Interviewer: How does a binder grip a patch of greasy methionine and phenylalanine side chains while also satisfying the lysines and amides among them? That is the problem posed by this site on an SCP2 domain-containing protein from Agaricomycetes.

The target is: MSDIKVEGFKSSETLAALATVFEAYSEDQKKAQIKKTNGIFELRVKNAEGKEAIWTIDMKTTGSVYKGGAKSKPNVTILLSDDTFQQLADGKLDGQKAFMTGKLKTKGNMMFATKLDGVLKATKTKAKL

The starting minibinder is: SARDDRRMRRLLERSGREVRRSGNPRAIAYRVLPAFARWIRRRRVKNADRFEEHVREAIEESDDMAEFIEFIMGFHELAVA

Predicted starting complex, target first:
């Protein structure tokens, strides 16, 4: 849990918060989120200094967030800047628009960019309650 | 143009209805792809050829063609906005 945060990455604080929300889920809530998303997102984030870090959101098997590359084949690998991730997480940028304008790139199934938005927004809304 | 945008939207709406009733929804998605690819080039979407490749891959890898058409409709709305 505490090893999710990485110095120099604003996104890592958001990802740590997301992990905490998922850990607080009941089994029914976790099952619902997994059924809704059914995907593993590998996130390759580059910060303003040009450093790169990797996290995985597993909403297919474990319902968890961890630092590092996906332990199973991800449905999508998303490459984006730290700032772009925060815009997506804040709801200021749509994943399809980010792909369209070149702010993120994908390997695998690009439709998961829309599903990622849902995961980030749903967790943010619940965290605010 | 606005005419091209409306024509593309109508095609996507019809195709979305058609995939829900079809015994071969993937074939319908593949028929939409050339028209959509032409439209993204006219809208000057960055890296149109590579984007078309990603869309083709999504058709191949997705189980739900209605979800795919809705995804493309969302893209259309963003491009037009």
């Amino acid at each position: 849990m505490s090893d999710i945060k990485v110095e120099g990455f604003k996104s890592s604080e958001t990802l740590a918060a997301l992990a905490t929300v998922f850990e607080a889920y009941s089994e029914d809530q976790k099952k619902a989120q997994i059924k809704k998303t059914n995907g593993i997102f590998e996130l390759r984030v580059k910060n303003a200094e040009g450093k790169e870090a990797i996290w995985t959101i597993d909403m297919k098997t474990t319902g968890s967030v961890y630092k590092g590359g996906a332990k199973s084949k991800p449905n999508v690998t998303i490459l984006l800047s730290d700032d772009t991730f925060q815009q997506l997480a804040d709801g200021k940028l749509d994943g399809q628009k980010a792909f369209m304008t070149g702010k993120l790139k994908t390997k695998g199934n690009m439709m998961f960019a829309t599903k990622l938005d849902g995961v980030l927004k749903a967790t943010k809304t619940k965290a605010k309650l | 143009s606005a005419r091209d945008d409306r024509r593309m939207r109508r095609l996507l709406e019809r195709s979305g209805r058609e995939v829900r009733r079809s015994g071969n929804p993937r074939a319908i998605a593949y028929r939409v792809l050339p028209a959509f690819a032409r439209w993204i080039r006219r809208r000057r979407v960055k890296n149109a050829d590579r984007f078309e490749e990603h869309v083709r891959e999504a058709i191949e890898e997705s189980d739900d063609m209605a979800e795919f058409i809705e995804f493309i409709m969302g893209f259309h709305e963003l491009a037009v906005a």

Designer: The binder faces the site with its third and fourth helices. It has 81 residues, so every higher number we mention belongs to the target. Structures and outcomes alike come from comparing computed models of the complex, not from measurement. Each trial mutates the best design so far, the parent sequence.

Interviewer: The first trial puts glutamate in place of Ala58, tyrosine in place of Glu61 and threonine in place of Leu78. Ala58 rests on the target's Met111, Glu61 grazes Gly108 and Asn109, and Leu78 lies against Gln96 and Lys97. Does the binder stick better?

Designer: No, predicted binding is worse. No reliable bound arrangement emerges, so contacts cannot explain it. A charge pressed against Met111 may be costly, but no mutation is tested alone.

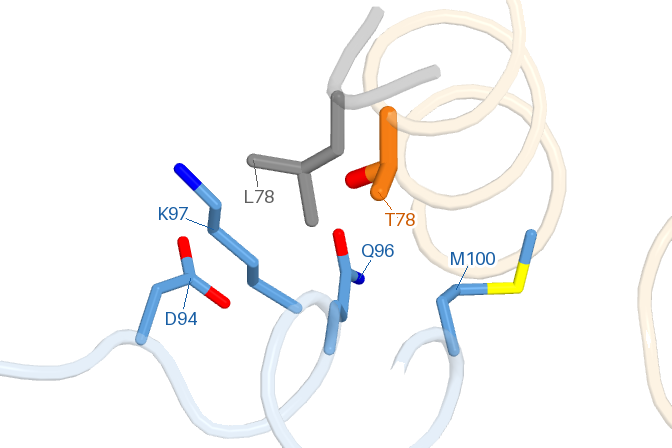
Threonine in place of Leu78 near Gln96, Lys97 and Met100, with the old side chain gray, the new one orange and target residues blue. In every panel, a dashed line is a polar contact in that particular model; the text counts only contacts that most of the models share.

Interviewer: Take alanine in place of His54, which touches Phe99 and Met110, and valine in place of Phe68, which touches Met111. Is binding stronger than with the parent sequence?

Designer: Yes, far stronger binding is predicted, and both mutations carry forward. Ala54 keeps Phe99 and Val68 keeps Met111. Arg50 now leans on Phe99 and hydrogen-bonds to its backbone, while Phe51 shifts from Met110 to Met100. Smaller side chains may let the helices settle more comfortably, though the credit cannot be divided.

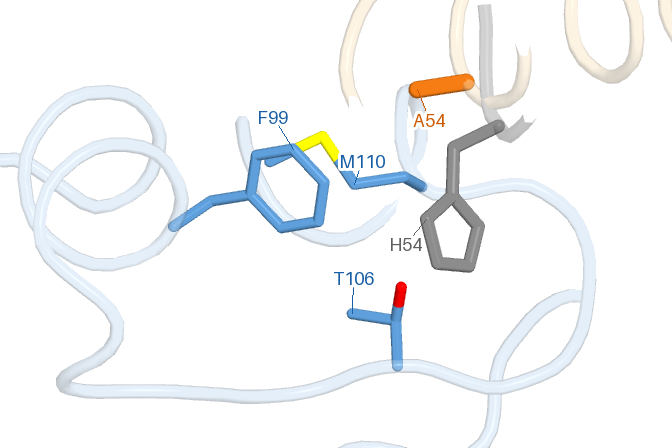
Alanine in place of His54, beside the target's Phe99 and Met110.

Interviewer: If we introduce glutamine in place of Lys46, a loop residue with no lasting target contact, should we expect improvement?

Designer: No, expect no meaningful change. Glutamine does not engage the target either, and Lys46 stays.

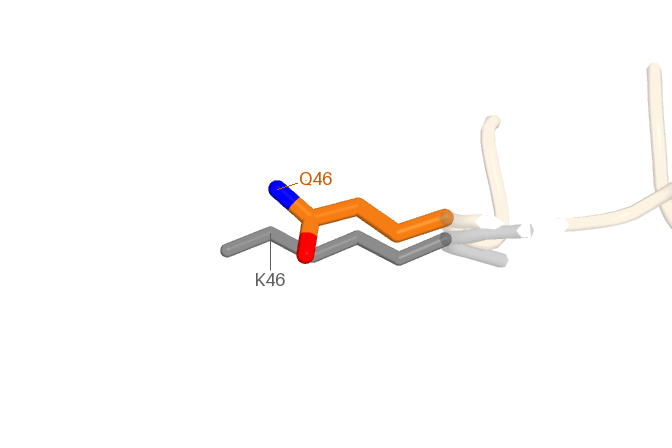
Glutamine in place of Lys46, with no target residue close enough to show.

Interviewer: Consider isoleucine in place of Arg50, valine in place of Phe75 and tryptophan in place of Leu78. Arg50 holds Phe99; Phe75 covers Gln96, Phe99 and Met100; Leu78 meets Gln96, Lys97 and Met100. Can I order this without worrying about losing binding?

Designer: No, predicted binding drops sharply. Ile50 loses touch with the target, and Val75 and Trp78 retain only Met100. Phe71 trades Gln96 and Met110 for Phe99, while Ala54 gains Met110. The fourth helix seems to lose its fit along Gln96, although all the replacements are hydrophobic.

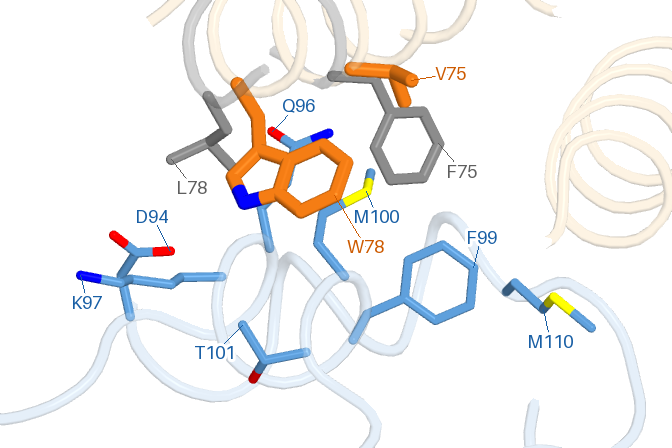
Valine in place of Phe75 and tryptophan in place of Leu78, near the target's Gln96, Lys97, Phe99 and Met100.

Interviewer: What is the impact of aspartate in place of Ser62 with valine in place of Phe71? Ser62 hydrogen-bonds to Asn109 from a loop. Phe71 makes a backbone hydrogen bond with Gln96 and nestles among Gln96, Met110, Met111 and Thr114.

Designer: Strongly negative, the prediction suggests. The binder's placement is uncertain, so I can only infer that valine underfills the ring's space, or that aspartate suits Asn109 poorly.

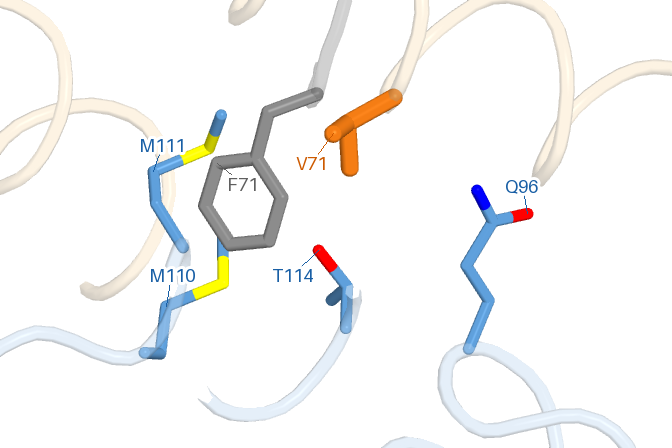
Valine in place of Phe71, among the target's Gln96, Met110, Met111 and Thr114.

Interviewer: Next come leucine in place of Ala54, threonine in place of Glu57 and isoleucine in place of Val68. Ala54 touches Phe99, Glu57 skims Gly108 and Asn109, and Val68 meets Met111. Do they make the binder stick better?

Designer: No, modelled binding is much worse, with no dependable structure to inspect. Positions 54 and 68 both regain bulk, so crowding is plausible, but threonine also favors helices less than glutamate does.

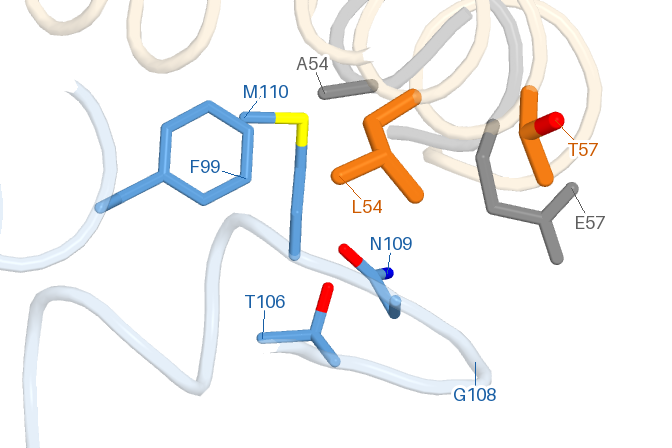
Leucine in place of Ala54 and threonine in place of Glu57, near the target's Phe99, Gly108, Asn109 and Met110.

Interviewer: Does methionine in place of Ala79, which only just reaches Met100, bring stronger binding?

Designer: Yes, stronger binding is predicted, and Met79 joins the parent sequence. It lies against Met100. Its longer, flexible side chain probably buries nonpolar surface that alanine leaves exposed.

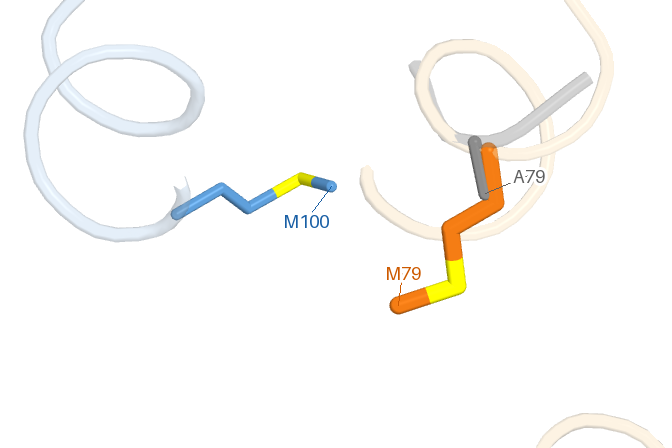
Methionine in place of Ala79, beside the target's Met100.

Interviewer: Suppose we introduce valine in place of Phe71 and glutamine in place of Leu78. The ring still spans Gln96, Met110, Met111 and Thr114, and the leucine Gln96, Lys97 and Met100. Should the binder improve?

Designer: No, expect a steep decline. Val71 reaches only Met111, and Gln78 loses Gln96. Gly74 gains a backbone hydrogen bond with Gln96 and Phe75 picks up Met110, but these apparently cannot make up for the lost packing.

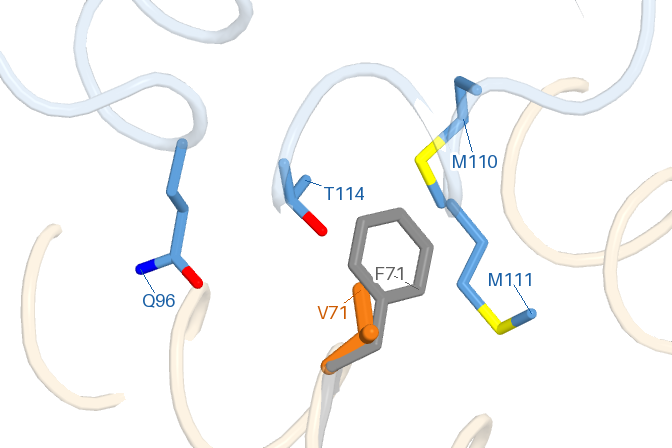
Valine in place of Phe71, with the target's Gln96, Met110, Met111 and Thr114.

Interviewer: Can I safely order glutamine in place of Lys46 in this parent sequence, where the lysine still has no regular partner on the target?

Designer: Yes, binding is expected to hold steady. Glutamine again finds no partner, and it is not carried forward.

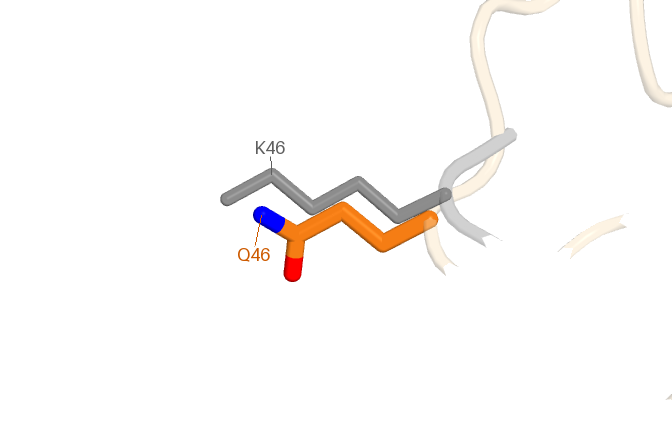
Glutamine in place of Lys46, with no target residue in drawing range.

Interviewer: How would you describe the impact of arginine in place of Phe71, aspartate in place of Phe75 and histidine in place of Leu78? All the old residues touch Gln96, and between them they cover Phe99, Met100, Met110 and Met111.

Designer: Very negative, by prediction, and no convincing complex forms. Charged groups would have to shed water to sit on this nonpolar patch, which is a likely reason.

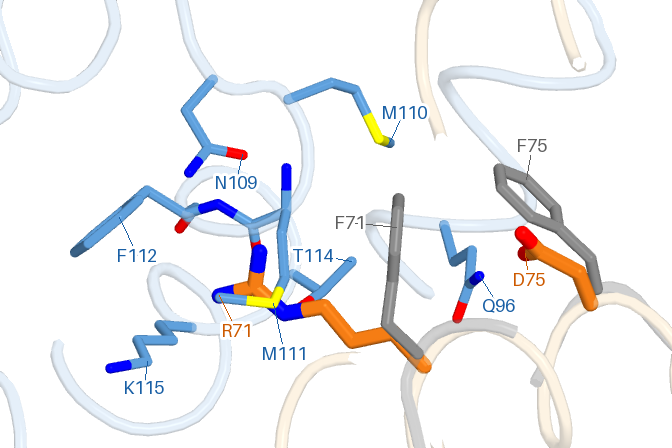
Arginine in place of Phe71 and aspartate in place of Phe75, laid onto the earlier design's pose near the target's Gln96, Met110 and Met111.

Interviewer: Take isoleucine in place of Glu67 and methionine in place of Phe75. Glu67 rests on Met111 and forms a salt bridge with Lys115, while Phe75 covers Gln96, Phe99 and Met100. Does this stick better?

Designer: No, computed binding is far worse. Ile67 keeps Met111 but cannot pair with Lys115, and Met75 keeps only Met100. Val68 also leaves Met111, though Ala54 gains Met110. Losing either the charge pair or the broad ring could be responsible.

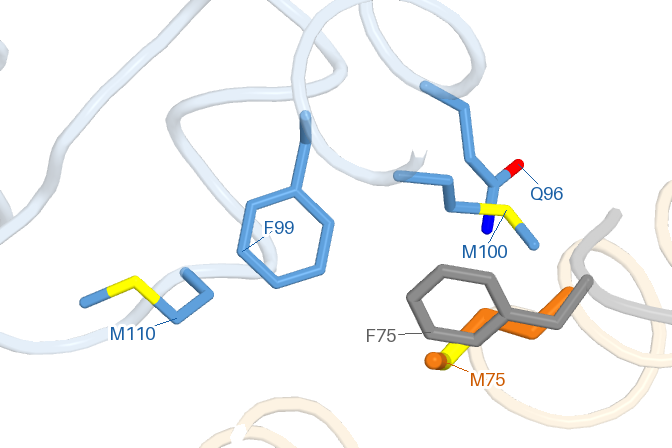
Methionine in place of Phe75, near the target's Gln96, Phe99 and Met100.

Interviewer: What about glutamine in place of Arg50, which bonds to Phe99's backbone, and tyrosine in place of Phe75, which sits on Gln96, Phe99 and Met100? Does stronger binding result?

Designer: No, predicted binding weakens greatly, and the new contacts cannot be trusted. Tyrosine's hydroxyl might be buried without a partner, or the shorter glutamine might miss the backbone.

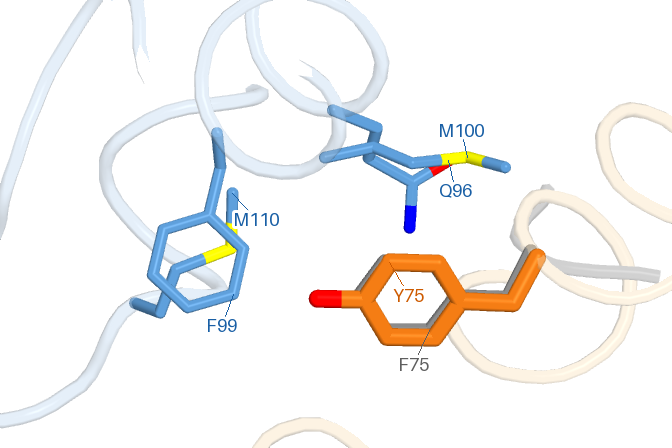
Tyrosine in place of Phe75, near the target's Gln96, Phe99, Met100 and Met110.

Interviewer: Now we introduce tryptophan in place of Arg50, threonine in place of Glu57 and leucine in place of Gly74. Arg50 holds Phe99, Glu57 brushes Gly108 and Asn109, and Gly74 grazes Gln96. Should we expect improvement?

Designer: No, expect a large decline. The binder finds no clear position, leaving the cause open. The extra bulk at 50 or 74 may hold the helices off the target.

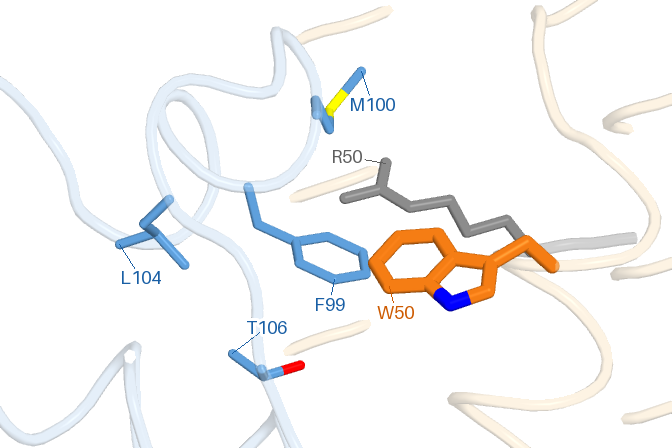
Tryptophan in place of Arg50, laid onto the earlier design's pose near the target's Phe99, Met100 and Leu104.

Interviewer: Can I order valine in place of Phe51 and phenylalanine in place of Val68 without losing binding? Phe51 contacts Phe99 and Met100, and Val68 contacts Met111.

Designer: No, binding is predicted to fall a long way. Both positions keep their partners, but Ser62 loses its hydrogen bond to Asn109 and Leu78 leaves Met100. Meanwhile Val45 and Asn47 reach Met100, and Ala54 reaches Met110. More bulk at one end and less at the other may tilt the binder.

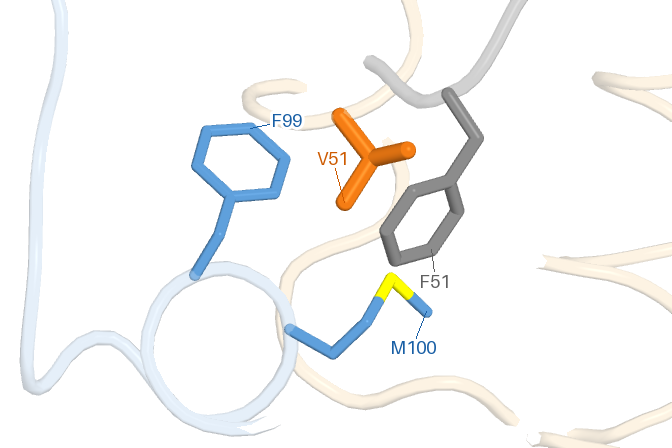
Valine in place of Phe51, beside the target's Phe99 and Met100.

Interviewer: What is the impact of glutamate in place of Arg50, isoleucine in place of Phe51 and valine in place of Glu57? Arg50 leans on Phe99 and bonds to its backbone, Phe51 meets Phe99 and Met100, and Glu57 skims Gly108 and Asn109.

Designer: Positive, according to the prediction, and all three carry forward. Glu50 gives up Phe99 for a salt bridge with Lys105, Ile51 keeps Met100, and Val57 settles against Asn109 as Glu61 leaves it. Asn47 gains a hydrogen bond to Met100's backbone. The new charge pair and packing plausibly outweigh the losses, but no single mutation can claim the gain.

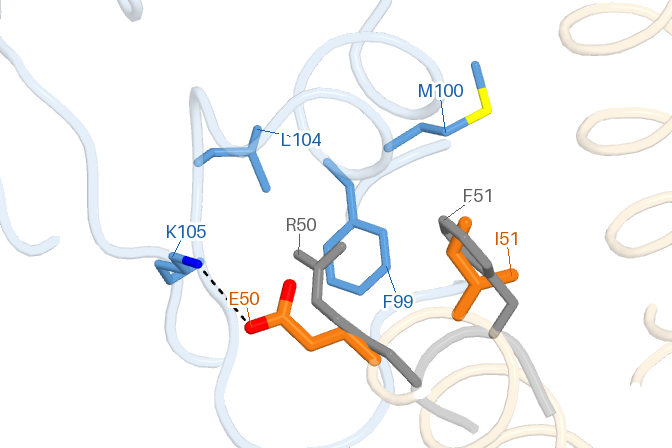
Glutamate in place of Arg50 and isoleucine in place of Phe51, near the target's Phe99, Met100 and Lys105.

Interviewer: Does alanine in place of Gly16, in the first helix and without sustained target contact, strengthen binding?

Designer: No, predicted binding roughly matches the parent sequence. Alanine generally suits helices, but it adds no lasting target contact here. Gly16 stays.

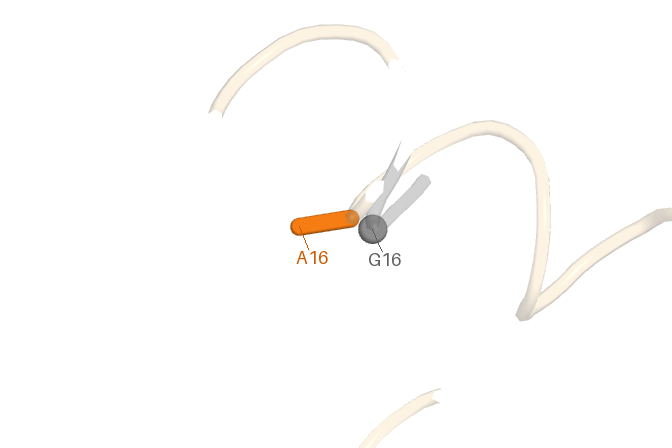
Alanine in place of Gly16, with no target residue near enough to draw.

Interviewer: Which design comes out best overall?

Designer: The one with Glu50, Ile51, Ala54, Val57, Val68 and Met79. Its interface is modelled with confidence, and it is predicted to bind far better than the start.

Its sequence is: SARDDRRMRRLLERSGREVRRSGNPRAIAYRVLPAFARWIRRRRVKNADEIEEAVRVAIEESDDMAEVIEFIMGFHELMVA

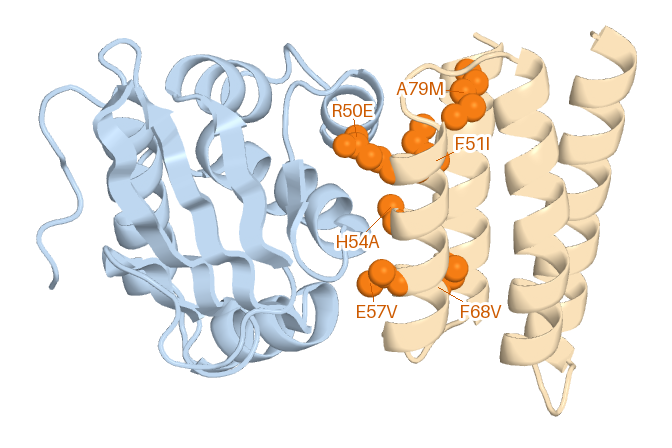
The whole final complex, with the target pale blue, the binder pale orange and side chains that differ from the start as orange spheres.

Interviewer: So what does this target want from a binder?

Designer: The predictions favor a nonpolar face on the fourth helix: Phe71 among Gln96, Met110, Met111 and Thr114; Phe75 over Gln96, Phe99 and Met100; Leu78 alongside; and Met79 reaching Met100. They favor compact residues nearby, with Ala54 against Phe99 and Met110, Ala58 and Val68 against Met111, and Val57 against Asn109, while Ile51 meets Met100.

Around that core they favor matched polar groups: Glu50 and Glu67 for Lys105 and Lys115, Ser62 for Asn109, and Asn47 for Met100's backbone. Only Met79's benefit is isolated, so the rest is inferred from contacts and grouped mutations. On that evidence, the predictions argue against shrinking the rings at 71 and 75, putting polar or charged groups on that face, or crowding positions 54, 58 and 68.